# Mutating a minibinder against a Cytophagales adhesin head protein

The target is a putative auto-transporter adhesin head GIN domain-containing protein from Cytophagales.

Target sequence: MKRIALTLLAALTLFFGMAQSTRNLSSFSEVTAQEGIDVFLTKGSSESARIEADGISVDKVLTDVSGGTLKIHLEGDNHRNVDVKVYVTFVDLSALKASSAASIRVEGMVQAKGDFEISCSSAGDIKVAVKADQVEVDASSSGDVDLEVYADDIDIEVSSAGEVNISGEVRNLDGSASSSGDIDGYDLVCQDADLRASSGASIKVTVNGELTARASSGASIRYQGSPKNTNSDSSSGGSVKRS

Starting binder sequence: SIIETLEKSLQKLFIHLQPFKKRLKEIKKENKENPSKMYKRMEKKIKRKIKKQIEKMEETKEEIKKEQ

Predicted complex (target, then binder):
Amino acid sequence: MKRIALTLLAALTLFFGMAQSTRNLSSFSEVTAQEGIDVFLTKGSSESARIEADGISVDKVLTDVSGGTLKIHLEGDNHRNVDVKVYVTFVDLSALKASSAASIRVEGMVQAKGDFEISCSSAGDIKVAVKADQVEVDASSSGDVDLEVYADDIDIEVSSAGEVNISGEVRNLDGSASSSGDIDGYDLVCQDADLRASSGASIKVTVNGELTARASSGASIRYQGSPKNTNSDSSSGGSVKRS
Amino acid sequence: SIIETLEKSLQKLFIHLQPFKKRLKEIKKENKENPSKMYKRMEKKIKRKIKKQIEKMEETKEEIKKEQ
Repeated sequence: MKRIALTLLAALTLFFGMAQSTRNLSSFSEVTAQEGIDVFLTKGSSESARIEADGISVDKVLTDVSGGTLKIHLEGDNHRNVDVKVYVTFVDLSALKASSAASIRVEGMVQAKGDFEISCSSAGDIKVAVKADQVEVDASSSGDVDLEVYADDIDIEVSSAGEVNISGEVRNLDGSASSSGDIDGYDLVCQDADLRASSGASIKVTVNGELTARASSGASIRYQGSPKNTNSDSSSGGSVKRS
Repeated sequence: SIIETLEKSLQKLFIHLQPFKKRLKEIKKENKENPSKMYKRMEKKIKRKIKKQIEKMEETKEEIKKEQ
């Protein structure tokens, strides 16, 4: 009796040193992460989350599902010495958003049912591999995206030191980079690409069909591959060059 | 001329570097006063972005020297 009770108390005090919680979630297809939280996504048969929290109560780690969006954030303000990891099981996925230094990493290749959206800002970080019909990517305010993509069409916008590191194959790329934003995509093979770079930004891609490229204000566009036609313009210290 | 184009590029790169230097000062102040994983990550990222911009400027300076 006393030895069993002491063992249960010792096990309880051990778990106070590492706070964990498991939650069943309502259906979602979009995930938003904020506030320096590290999120790890894995495909499964039902939506759930496992939280590991250090320096904060697990009850203050919020996993709200509303309108098909899972929002992962912290209750309250001014969190110090907090380390939160959230392991999410998803069924279908169509959008990822990371901000405020949050990190999202997706295990395996996402087979999207149609379109897929990626938004990364305020020093957020997203790593994902996606097969989809159309993909949109926005990286801003030092947001970083590491993307492997197989799609018909992709739209990429980077700004304010946003960065997209991208590989894979697409038919059409529409790319815009400004304010020292970077698209690093020599490993992305495009048929057709329409590219605009300005304000010290940089775009790198591989193109084998039609290339339209405009670079201005100290920006650079560099391309590899063997485009069939190239229409390029540069101004104000901008540069478009084959590498 | 090629030199004039490269000098314009360098000027623009320098101008676009300045807001990130200002942002780094702000992040360092926040990280010192309110240390957090969020501000530590922000500081690390903006330092990397500044370094990348400086490398572009140094490459442009080397191209100017080669054209002279």

All structures and outcomes here are computed predictions, unverified by measurement.

## 1. K49E

The binder receives K49E in helix 2, and the predicted outcome is a large decline in binding. The lysine forms salt bridges with target D144 and E163 and a hydrogen bond to the A161 backbone. Glutamate loses these and sits near target D182, probably turning attraction into repulsion. The starting sequence remains the working design.

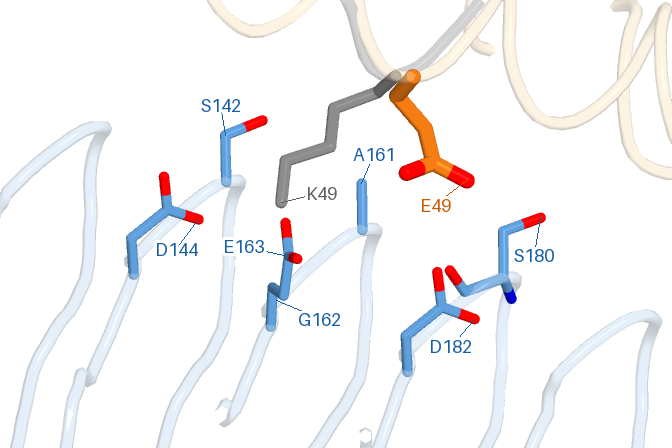
K49E near target D144, E163 and D182, with the old side chain gray, the new one orange and target residues blue. Dashes in these pictures mark polar contacts in a single prediction; the discussion ignores those that don't recur across predictions.

## 2. E33D/M42L/K52Y

Binding-wise, the E33D/M42L/K52Y variant is predicted to be essentially unchanged. Binder position 33 loses a marginal contact with target R80, and L42 keeps target A123 but leaves S100. Y52 trades salt bridges with target E163 and D182 for packing against D182 and a hydrogen bond to K204, which may compensate. None is kept.

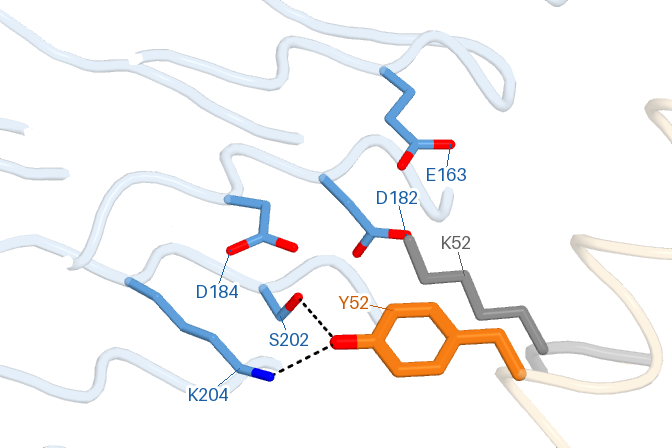
K52Y with target E163, D182 and K204.

## 3. K12V

Model output for K12V: binding is about the same. In helix 1, valine rests against target S217 and G218 as lysine does, and adds S199. This site seems to need packing more than charge. K12 stays.

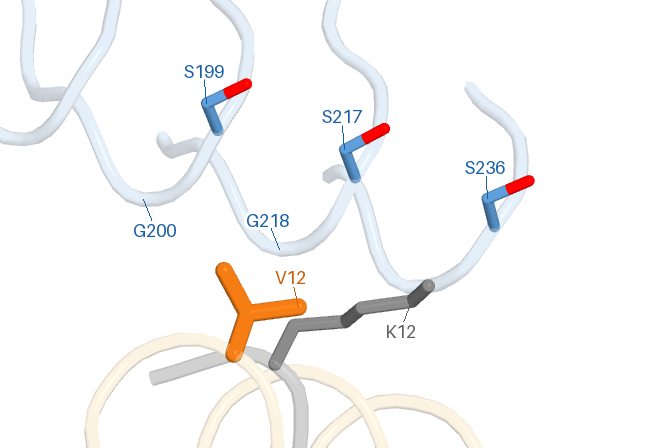
K12V beside target S199, S217 and G218.

## 4. I46M

Following I46M, the complex is predicted to be more stable. Either side chain at this helix 2 position only grazes target S142, although neighbouring binder K45 gains a hydrogen bond to the target A123 backbone. Flexible, unbranched methionine may let the helix settle better, but its own contacts do not explain the gain. I46M enters the working design.

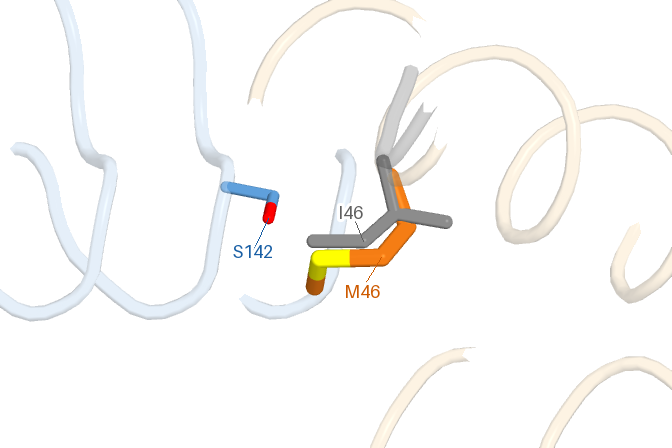
I46M near target S142.

## 5. P19I

P19I is made in helix 1, and predicted binding declines. Neither residue holds a target contact. Elsewhere, binder K8 leaves target S236 and G237, binder H16 shifts from target S199 to S179, and binder T5 reaches target G237. Proline often bends helices, so it may set this helix's fit. P19 stays.

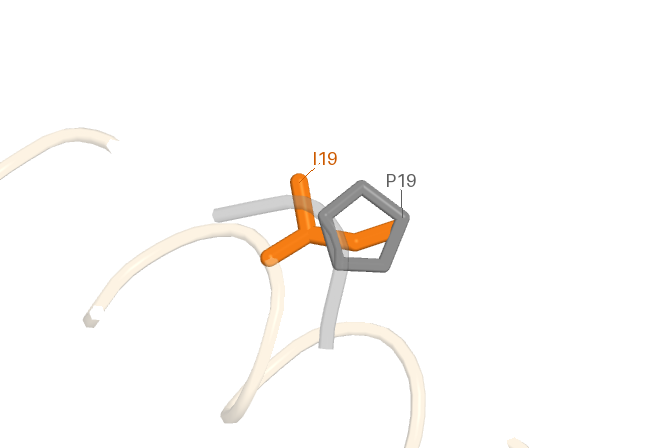
P19I, with no target residue close enough to draw.

## 6. K56M

In binding terms, the K56M variant is predicted to be severely impaired. This helix 2 lysine pairs with target D182 and donates a hydrogen bond to the G200 backbone. Methionine has similar length but can do neither, which probably leaves this end of the interface poorly anchored. K56 stays.

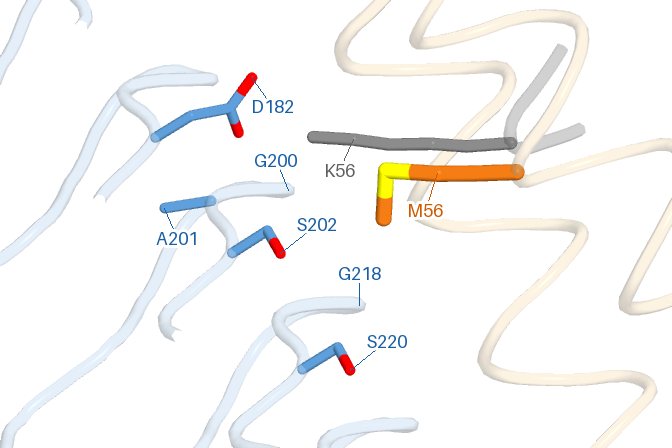
K56M with target D182, G200, G218 and S220.

## 7. L13V

For L13V, the model returns roughly unaltered binding. The shorter helix 1 side chain draws back from target G200. Binder K56 also loses its salt bridge to target D182, suggesting that this bridge alone does not account for the K56M result. L13 stays.

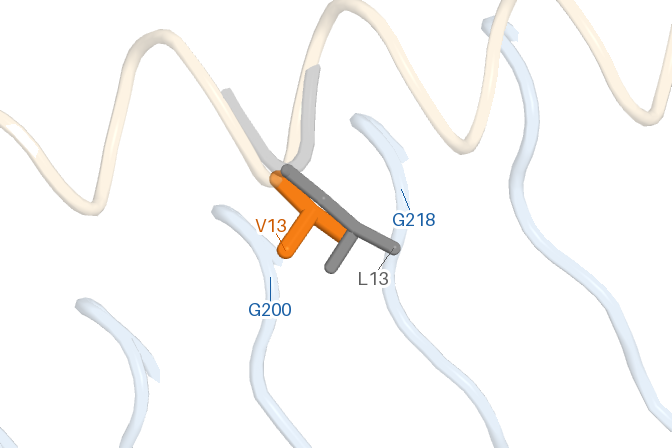
L13V near target G200 and G218.

## 8. E33I/K45R/K56Y

Following E33I/K45R/K56Y, the complex is expected to be far less stable. The model cannot place the binder reliably, so the new contacts are unknown. The original residues engage target R80, the D125/D144 pair and D182, respectively. Given K56M, losing binder K56 is a plausible cause, but it is not isolated here. The variant is dropped.

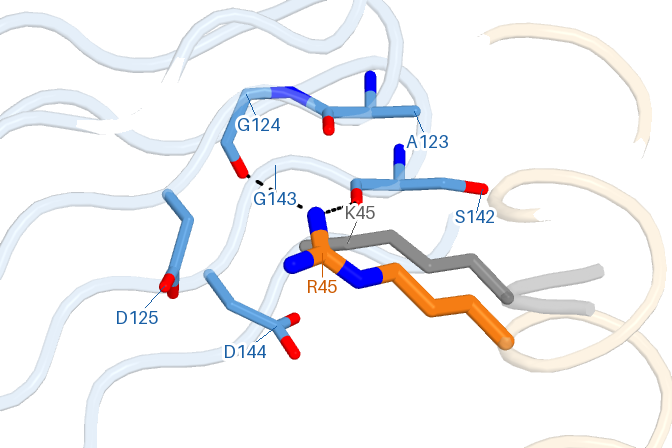
K45R with target A123, D125 and D144.

## 9. E33Q

The binder takes E33Q at the end of helix 1, with no real change in predicted binding. A backbone hydrogen bond with target R80 fades to a glancing contact, so that link appears dispensable. E33 stays.

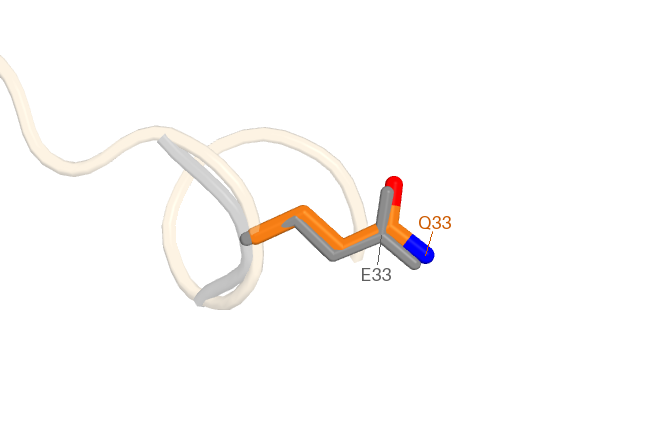
E33Q, with no target residue within drawing distance.

## 10. K8R/M38G/R48K

Binding-wise, K8R/M38G/R48K is modelled as greatly impaired. Binder R8 keeps target S236 but loses G237. Glycine at 38 removes methionine's packing against target S100 and A101 and may loosen helix 2. Lysine at 48, shorter than arginine, fails to keep the salt bridges to target D144 and E163. Any of these could contribute, and none is kept.

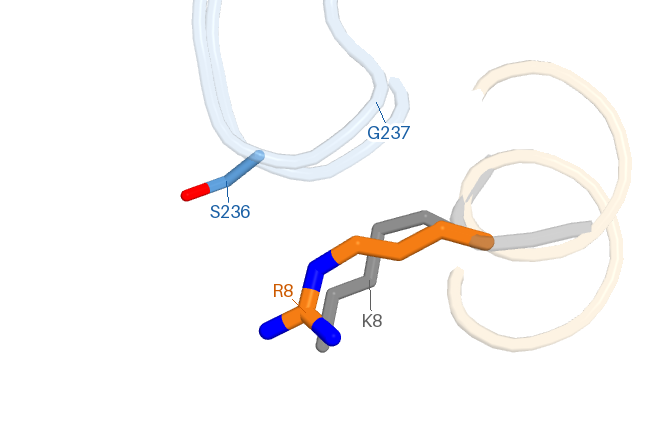
K8R beside target S236 and G237.

## 11. K45N

Model output for K45N: little difference in binding. In helix 2, lysine's salt bridges to target D125 and D144 give way to hydrogen bonds with D144 and the S142 backbone, while packing against A123 persists. A neutral donor apparently suffices here. The mutation is not adopted.

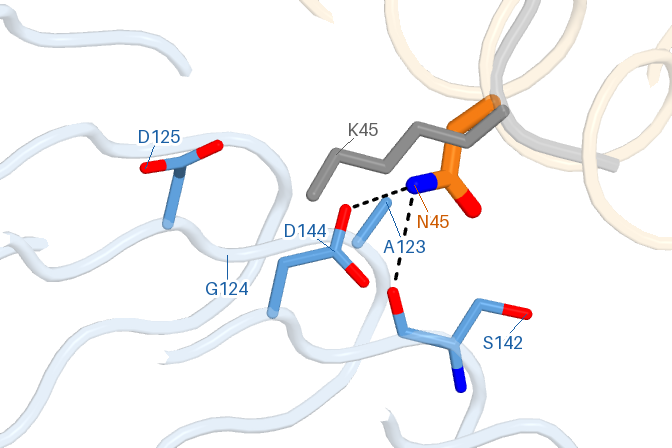
K45N with target A123, D125, S142 and D144.

## 12. P35D

After P35D, the modelled complex is about equally stable. In the loop between the binder's helices, proline's contact with target R80 is exchanged for a hydrogen bond between the backbones of binder D35 and target N81. The trade looks even, and P35 stays.

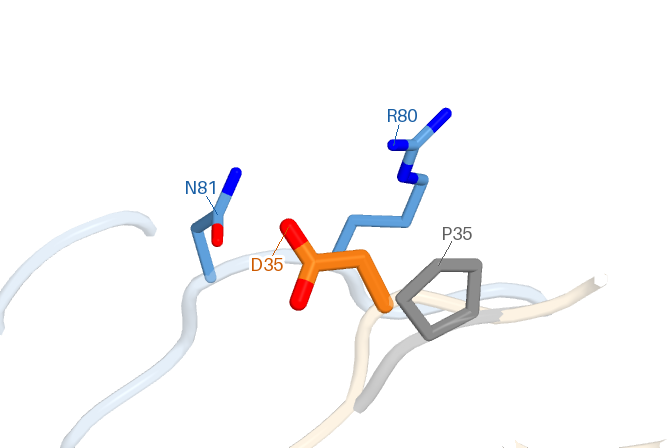
P35D near target R80 and N81.

## 13. F20Y

F20Y is introduced into helix 1, and predicted binding holds about level. Both rings lie against target S160, A161 and S180, while packing against S179 becomes a hydrogen bond to its backbone. The shared ring probably matters more than the hydroxyl. F20 stays.

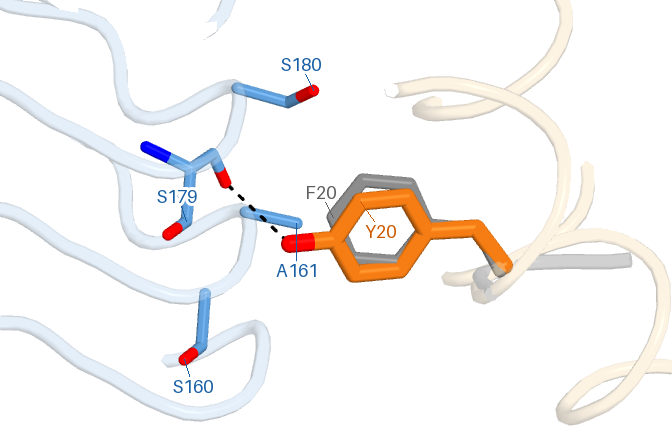
F20Y with target S160, A161, S179 and S180.

## 14. K12V/H16N/E62K

As for binding, K12V/H16N/E62K is predicted to be about unchanged. Binder V12 again adds target S199. N16 replaces histidine's hydrogen bond to target S217 with bonds to S180 and the S199 backbone, suggesting that this serine-rich patch offers alternative partners. Binder position 62 has no lasting target contact either way. None is kept.

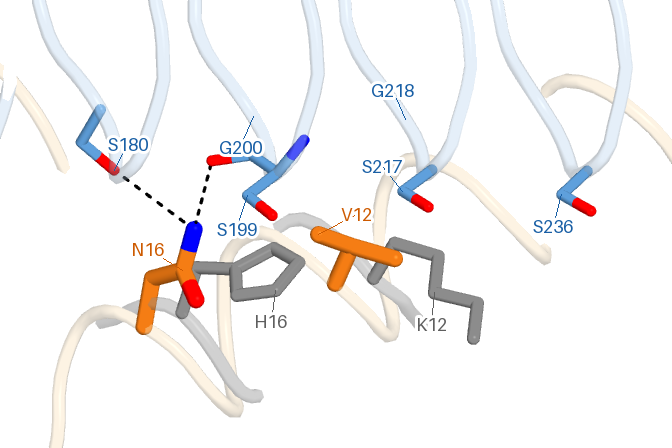
H16N and K12V with target S180, S199, S217 and G218.

## 15. N34L/R41E/K49E

For N34L/R41E/K49E, the model reports greatly impaired binding. No dependable placement emerges. In the working design, N34 only brushes target R80, whereas R41 pairs with target D38, and K49 with target D144 and E163. Two charge reversals facing acids probably cause repulsion, although K49E is already very damaging alone. The variant is dropped.

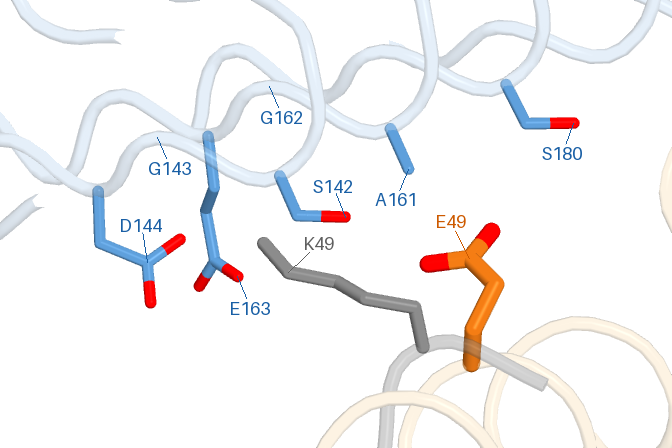
K49E near target D144 and E163, with the variant laid onto the earlier design's pose.

## 16. P35G

Following P35G, the computed stability of the complex is much the same. Glycine gives up most of proline's contact with target R80, again suggesting that this loop side chain contributes little. P35 stays.

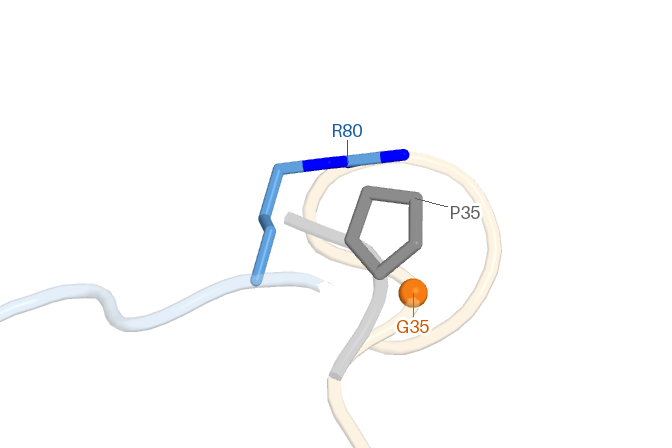
P35G beside target R80.

## 17. K12N/F20T/K37Y

The binder receives K12N/F20T/K37Y, and predicted binding falls sharply. N12 still touches target S217 and bonds to the S236 backbone, but threonine at 20 loses all the ring's packing. Tyrosine at 37 forfeits salt bridges to target D38 and D83 and a hydrogen bond to the G36 backbone. The losses at 20 and 37 are likely causes but cannot be separated. None is kept.

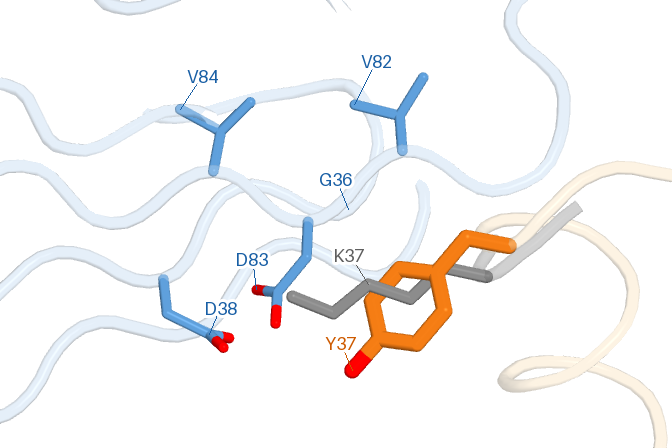
K37Y with target G36, D38, V82 and D83.

## 18. K8I/K45R/K66E

Binding-wise, the K8I/K45R/K66E variant is predicted to be improved. Binder I8 preserves packing against target S236 and G237, and position 66 has no steady contact before or after. R45 retains lysine's interactions, including salt bridges to target D125 and D144, and adds packing against D144 and a hydrogen bond to the S142 backbone. Arginine's broad, donor-rich tip may explain the gain, but no variant isolates it, and K45R is also present in the much poorer variant 8. All three mutations enter the working design.

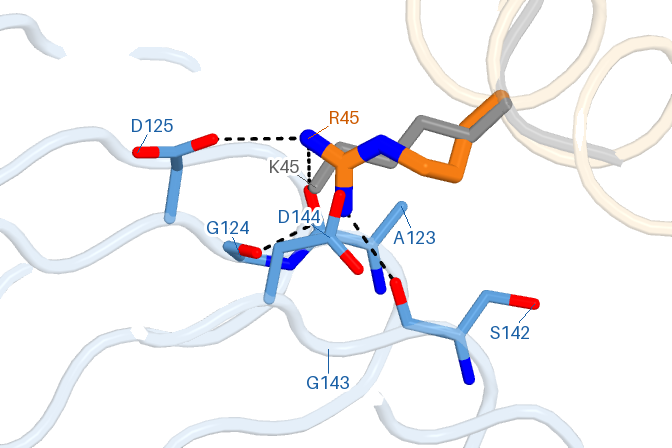
K45R with target A123, G124, D125, S142 and D144.

## The final design and what the target favors

The best design by prediction is the starting binder with K8I/K45R/I46M/K66E, and its interface is modelled with confidence.

Final sequence: SIIETLEISLQKLFIHLQPFKKRLKEIKKENKENPSKMYKRMEKRMKRKIKKQIEKMEETKEEIKEEQ

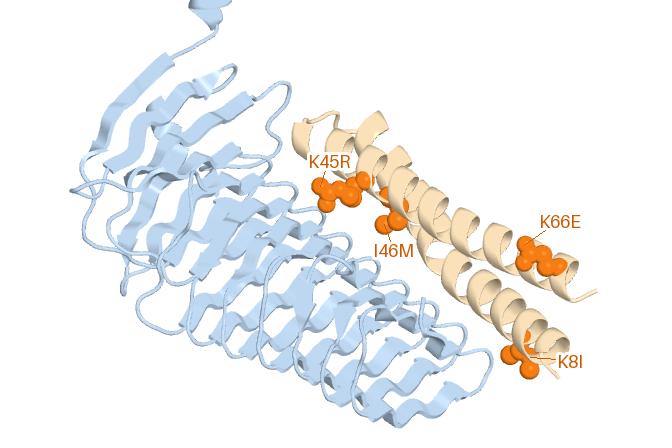
The whole final complex, with the target pale blue, the binder pale orange and the side chains changed by K8I/K45R/I46M/K66E as orange spheres.

The predictions favor long, positive side chains along binder helix 2. K37, R41, R45, R48, K49, K52 and K56 face the target acids D38, D83, D125, D144, E163 and D182, and several also bond to the backbone of target loops. Single mutations make the clearest case for K49 and K56. Position 45 accepts a neutral hydrogen-bond donor, and 52 tolerates tyrosine in the combination tried.

Against the target's serine, glycine and alanine loops, the predictions favor close packing: methionine at binder position 38, an aromatic ring at 20, and aliphatic surface at 8 and 12, alongside a polar residue at 16. Binder M46 and P19 are preferred to isoleucine despite little direct contact, while 33 and 35 are tolerant.

The changes to avoid are an acid at binder position 49 and a hydrophobic replacement at 56. Combined mutations also suggest caution about removing positive charge at 37 or 41, or shortening the side chains at 20, 38 or 48.